# Designing a minibinder for a BTB domain-containing protein

The target is a BTB domain-containing protein from sordariomyceta.

Target sequence, possibly a single domain: MTNATVSQILDIVPDGDIILVVGPDKTKLRVKSMLLMAASKPFLAMLRLNWKEGHDMQQQNGPHEVSLPDDNATAMEIICAVIHFQNDKIPQTLPASDVLAVALAADKYDFLNAI

Starting binder: MSEEEELKEIIEKIDEFIEKKEKEGNTKKVKALKKLKSRAESILESGDVSDGRIDIPDLLAMFLQ

Modelled complex:
Amino acid sequence: MTNATVSQILDIVPDGDIILVVGPDKTKLRVKSMLLMAASKPFLAMLRLNWKEGHDMQQQNGPHEVSLPDDNATAMEIICAVIHFQNDKIPQTLPASDVLAVALAADKYDFLNAI
Amino acid sequence: MSEEEELKEIIEKIDEFIEKKEKEGNTKKVKALKKLKSRAESILESGDVSDGRIDIPDLLAMFLQ
């Protein structure tokens, strides 16, 4: 299941408790929900509601998937790497189009304010 | 050729984003976006538009402060 168009789960951190399913290609990113909620008020509101609906932080259910179909996968991958302090996964340079995508995603989720 | 045109379109999208943040009164994000615009314009003006690239430490300073 390693086709180029089929998303693999990219571990931002291997002990992540949720999977973000991002963009039209459904790119899967394994992340820690607590770090997203600490860095982003929209994620705090979004993920707090999901856990309230009887899906407590249950380890037996496996990672919950959170669909973000309108978001740019490259941008989210970079932001999540920053939030999880994964400096090895952060590219040194990006094309301007990807920088804009990062800026749009960071604004949408208010990451600039949390950091 | 098409890379230059793509960069010009990106600059236009940055301008739209600046206007949105100005209407919201978000001066910090406007400043960050204007720095991004200035970097993209410098790439365009230098004539080195092939894979024009922006350093990520500068990006982090612009968007994560």

Every structure and binding outcome here comes from computation, and none has been measured.

## The loop and its surrounding helices

The first variant makes the change D48->N in a binder loop. The starting design has no reliable placement on the target, so none of its residues has contacts to describe. Binding is predicted to stay about the same, and the starting binder remains the working design. N48 finds no consistent partner on the target.

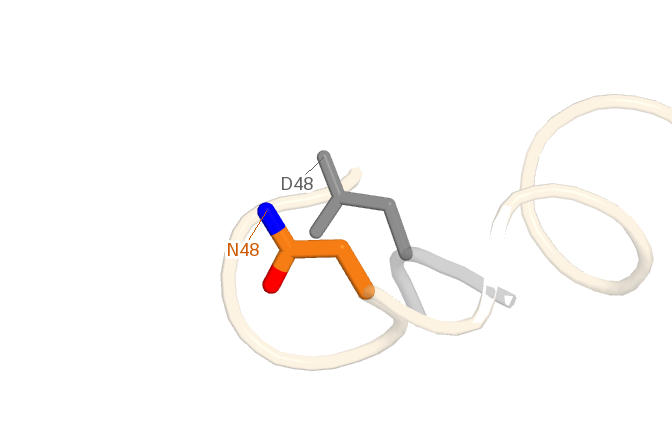
D48->N, with no target residue near enough to draw; close-ups show the old side chain in gray, the new one in orange and target residues in blue. In every panel, a dashed line is a polar contact in that particular model; some don't hold up in repeat predictions, and the text doesn't count them.

L59->R puts a charged side chain in place of a leucine in helix 3. This is predicted to diminish binding. The variant cannot be placed reliably either, so contacts offer no explanation.

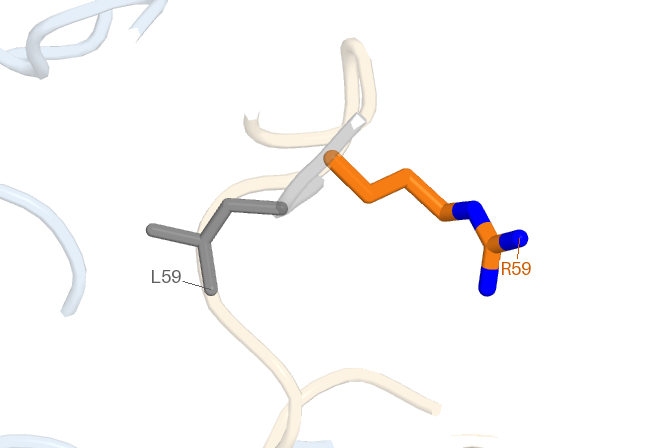
L59->R, with the old binder laid onto the new pose and no target residue near enough to draw.

L7->Y introduces an aromatic ring into helix 1. Expected binding is little changed, and the leucine stays. Y7 rests against target A96, but that contact apparently adds little.

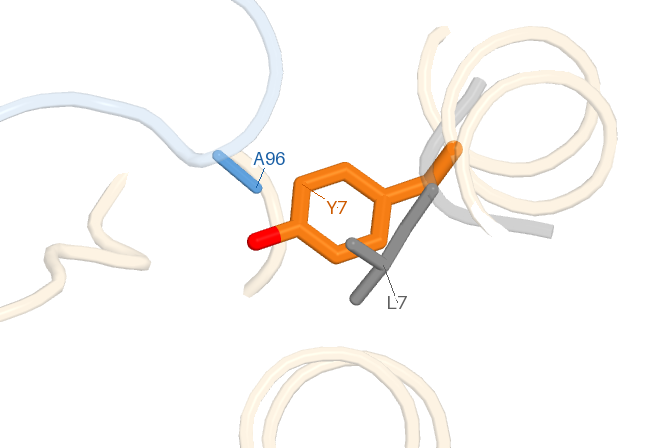
L7->Y beside target A96.

In helix 3, I56->Q trades a branched hydrocarbon for a polar amide. The variant is expected to be a weaker binder. It has no dependable placement, so a need for nonpolar character here is only a guess.

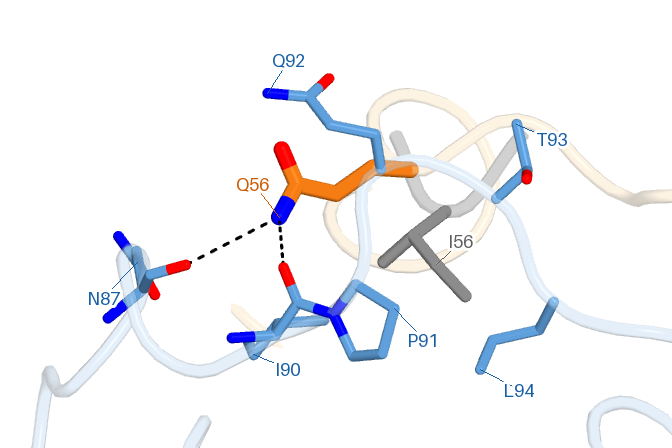
I56->Q with target N87 and I90 through L94.

I56->V shortens the same isoleucine by one carbon. Predicted binding holds about level, and the working design keeps I56. V56 lies along target P91, Q92, T93 and L94, forming a backbone hydrogen bond with Q92. Taken with the glutamine result, this suggests that a branched, nonpolar side chain suits this target loop.

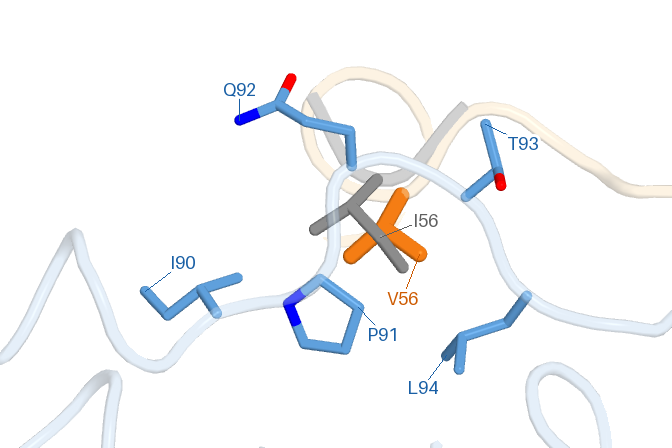
I56->V with target I90 through L94.

I10->T places a smaller side chain bearing a hydroxyl in helix 1. The change is predicted to boost binding, and this variant becomes the working design. T10 sits against target A96 and L100, and the binder now has a defined placement. Threonine keeps isoleucine's branching with less bulk, which may let the binder and target helices settle together.

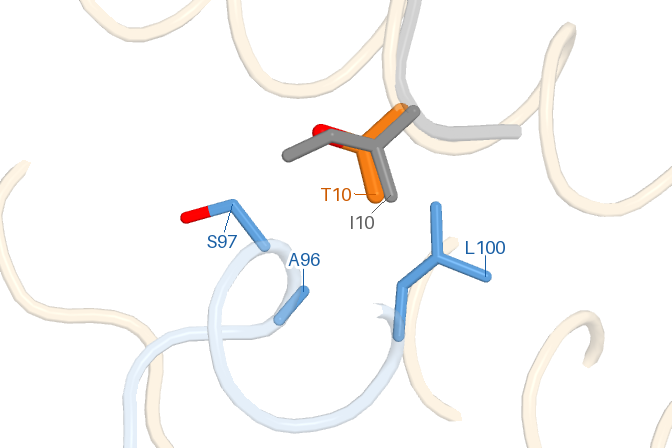
I10->T with target A96, S97 and L100.

## Along the target helix from A96 to D107

K13->I + K29->Y + I54->S alters three parts of the binder. K13 in helix 1 leans on target L100, while K29 in helix 2 forms a salt bridge with target D107. I54 in the loop touches target A96 and V99, and its backbone hydrogen-bonds to that of L94. The combination is predicted to diminish binding sharply and is dropped. The binder loses its reliable placement. Removing a charge pair and a nonpolar contact could both contribute, but no single change can be blamed.

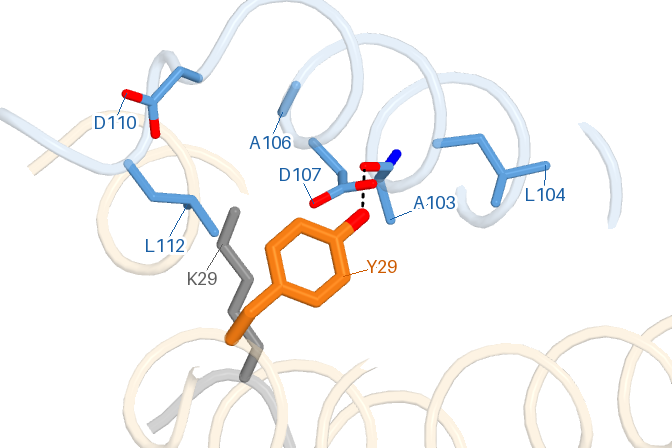
K29->Y with target residues including A103, A106 and D107.

L36->F enlarges a helix 2 residue that touches target V99. This variant is expected to be a much stronger binder and becomes the working design. F36 keeps V99 and also reaches target A96 and L100. The broad ring probably covers this nonpolar patch more fully than leucine does, shielding it from water. Binder I56 loses its contact with target T93, apparently an affordable cost.

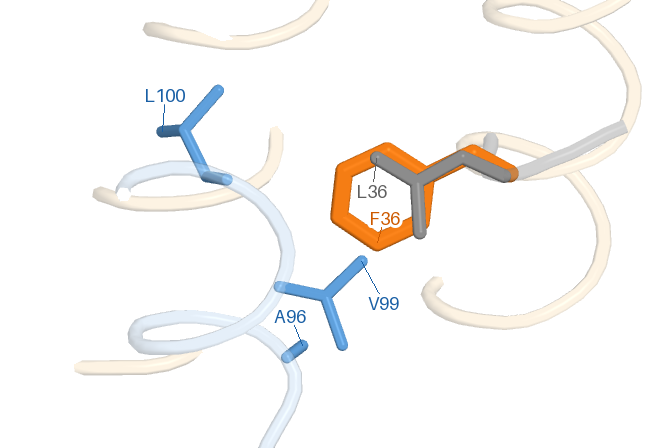
L36->F with target A96, V99 and L100.

## The target loop around T93 and the binder's periphery

R53->S shortens a binder loop residue that lies against target T93 and L94 and hydrogen-bonds to both the side chain and backbone of T93. A weaker binder is expected, so arginine stays. S53 still touches T93 but loses the hydrogen bonds and the L94 contact, probably because serine is too short to reach.

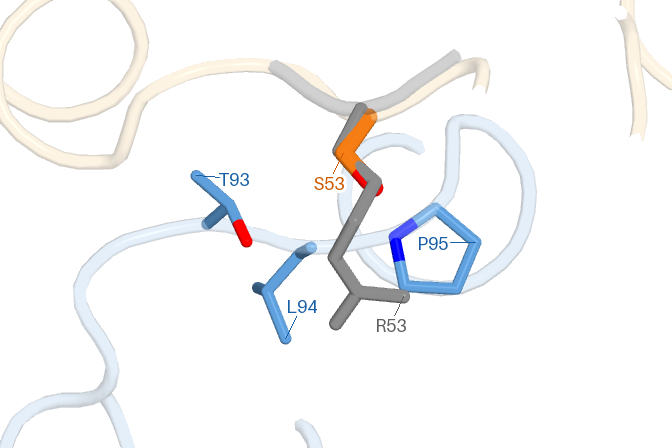
R53->S with target T93, L94 and P95.

K31->E reverses the charge of a helix 2 residue with no regular target contact. Binding is predicted to be essentially unaffected, and the change is not kept. E31 likewise has no partner, which may explain why either charge is tolerated.

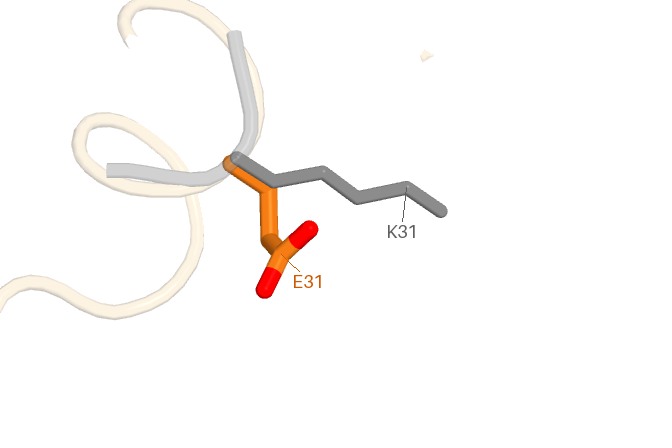
K31->E, with no target residue near enough to draw.

## Helix 1 and the neighboring contacts

L7->I rearranges a side chain that only grazes target A96. It is predicted to diminish binding and is set aside. I7 has no lasting target contact, although binder R53 gains one with target P95. Isoleucine branches closer to the backbone than leucine or the tyrosine tolerated earlier, so it may fit less comfortably in this helix.

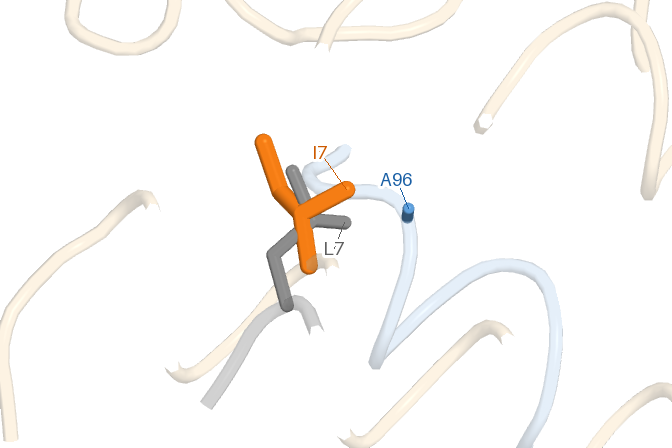
L7->I beside target A96.

Next comes F17->W + K21->N + R53->Y. In helix 1, F17 covers target A103, L104 and D107, and K21 forms a salt bridge with D107. R53 supplies the hydrogen bonds to target T93. The variant is expected to be a far weaker binder and is discarded. No trustworthy placement remains. Crowding by tryptophan, a lost charge pair and disrupted hydrogen bonds are all plausible causes, but they cannot be separated here.

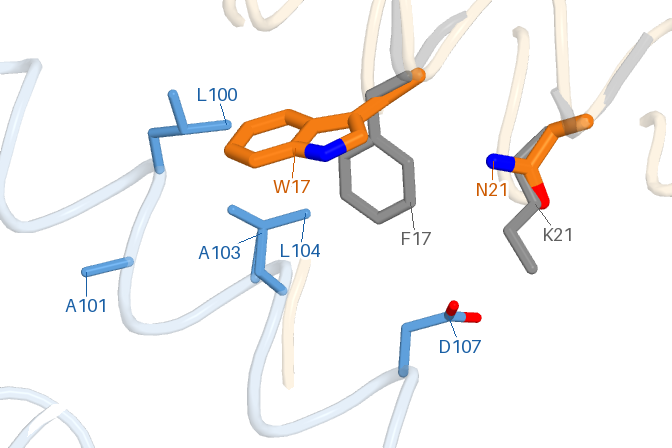
F17->W + K21->N, with the variant laid onto the earlier design's pose, near target residues including A103, L104 and D107.

## Helix 3, the tail and the adjoining helices

P57->I replaces a helix 3 proline that makes no consistent contact with the target. The change is predicted to boost binding and joins the working design. I57 only brushes target Q92, but other contacts shift. Binder I56 gains target V99 while losing I90, binder L59 gains target A103, and binder F63 gains target A106. Proline constrains the backbone and lacks an amide hydrogen, so replacing it may let helix 3 lie more favorably along the target.

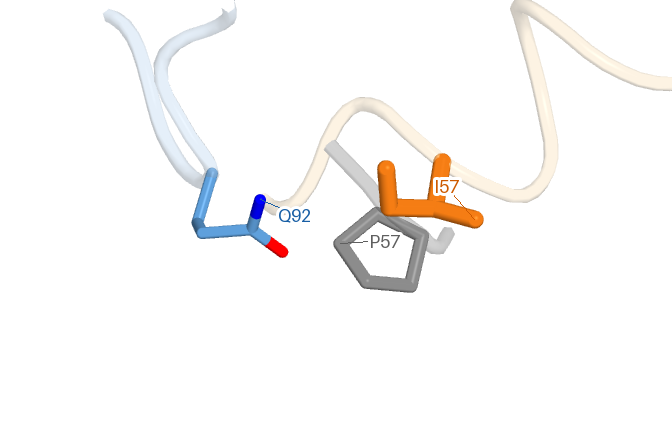
P57->I beside target Q92.

F17->Y + A40->V + I57->F adds bulk to each binder helix. F17 rests on target A103, L104 and D107, A40 has no regular target partner, and I57 skims target Q92. Together the changes are predicted to diminish binding greatly, and none is kept. The binder no longer docks reliably. A poorly accommodated tyrosine hydroxyl or crowding at either other site could be responsible.

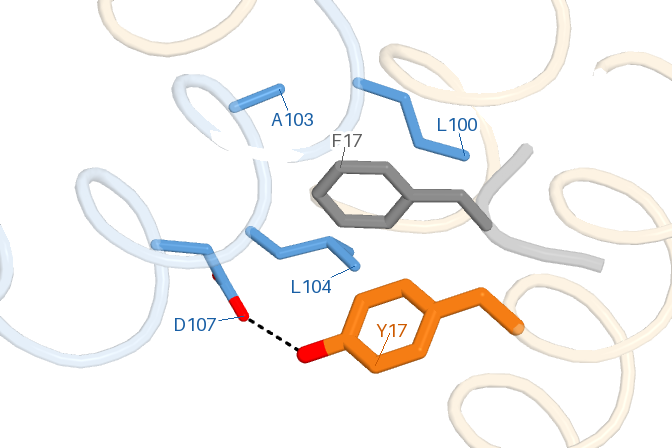
F17->Y with target L100, A103, L104 and D107.

K13->R + D55->E + Q65->S changes helix 1, the loop and the tail. K13 contacts target L100, and D55 lightly touches target Q92 and T93. Q65 lies against target N113, with a hydrogen bond between their backbones. A stronger binder is expected, and all three changes enter the working design.

R13 retains L100, and E55 settles against T93. S65 loses the hydrogen bond and only grazes target F111, L112 and N113, while binder L64 gains target I115. Longer side chains of the same charge may improve packing, or a smaller final residue may free L64, but the credit cannot be assigned.

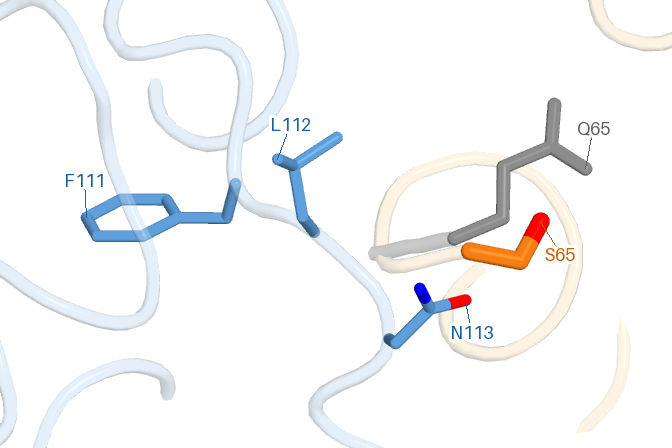
Q65->S with target F111, L112 and N113.

## Around the rim of the interface

L7->A trims the helix 1 leucine that lightly touches target A96. This is predicted to diminish binding severely, so L7 stays. The variant has no dependable placement, an effect that so slight a contact does not explain. Leucine may help support the binder's own fold, with tyrosine an adequate substitute in the starting design, isoleucine a poorer shape and alanine too small.

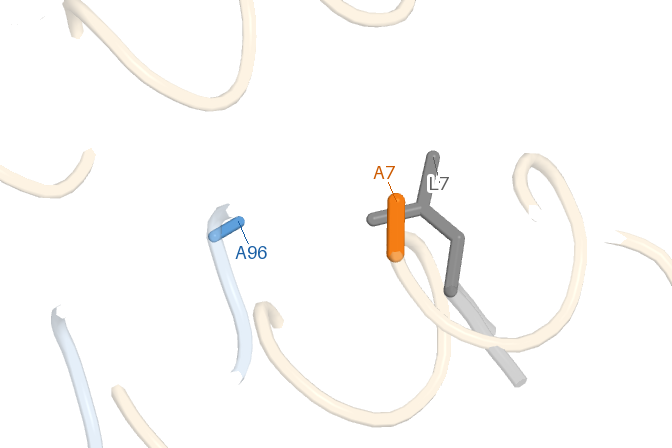
L7->A beside target A96.

M62->Y puts a ring at a helix 3 position with no persistent target contact. The variant is expected to bind about as well, and methionine is retained. Y62 also finds no partner. Binder L64 loses target I115, which suggests that this particular contact is dispensable.

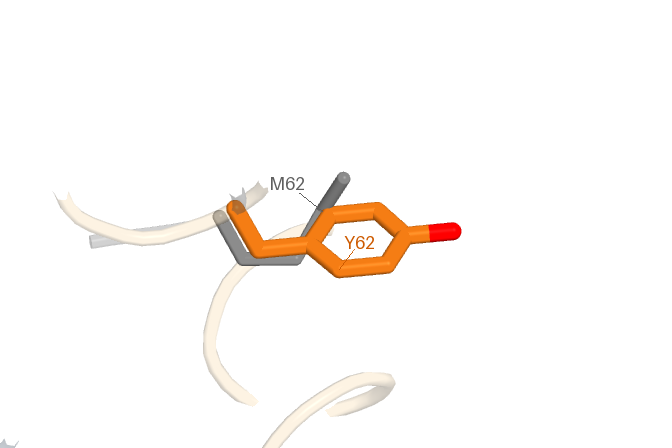
M62->Y, with no target residue near enough to draw.

In K23->R + D48->N + R53->K, neither K23 in helix 1 nor D48 in the loop has a regular target partner, whereas R53 touches target T93 and L94 and hydrogen-bonds to T93. Predicted binding is about unchanged, and the working design stands. R23 and N48 remain without partners, while K53 lies on target L94 and P95 without the hydrogen bonds. Since serine fares worse at this position, length or positive charge may matter more than those bonds, though the accompanying changes leave this uncertain.

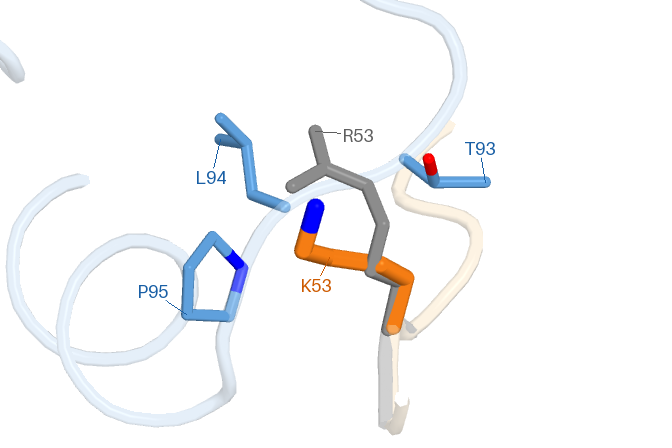
R53->K with target T93, L94 and P95.

## The whole interface

The best design carries I10->T + K13->R + L36->F + D55->E + P57->I + Q65->S. It is expected to be a much stronger binder than the starting design, and its interface is modelled with confidence.

Final binder: MSEEEELKETIERIDEFIEKKEKEGNTKKVKALKKFKSRAESILESGDVSDGRIEIIDLLAMFLS

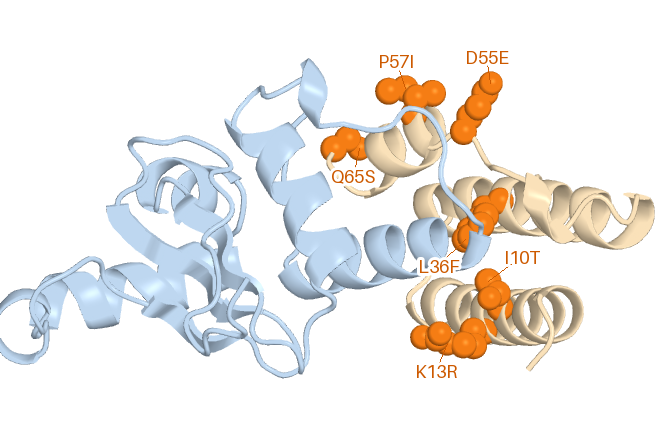
The final complex, with the target in pale blue, the binder in pale orange and side chains that differ from the start as orange spheres.

The predictions favor a binder that covers the nonpolar face of the target helix. The patch at target A96, V99 and L100 suits an aromatic ring at binder position 36, with a compact threonine at 10 and a long side chain at 13 alongside. Farther along, binder F17, L59 and F63 gather around target A103, while the positive K21 and K29 pair with target D107. The case for F17 and these lysines rests on their contacts and on combined changes, so their individual importance is less certain.

At the target loop from P91 to L94, the predictions favor branched, nonpolar residues at binder positions 54 and 56, whose backbones hydrogen-bond to target L94 and Q92. They also favor a long, positive side chain at 53 and isoleucine over proline at 57. In the tail, the nonpolar L64 meets target V82, F111, A114 and I115 and forms a backbone hydrogen bond with A114.

The binder changes to avoid, by these predictions, are alanine or isoleucine at 7, serine at 53 and, judging from the starting design, glutamine at 56 or arginine at 59. Combinations that enlarge F17 or remove a lysine paired with target D107 are also disfavored.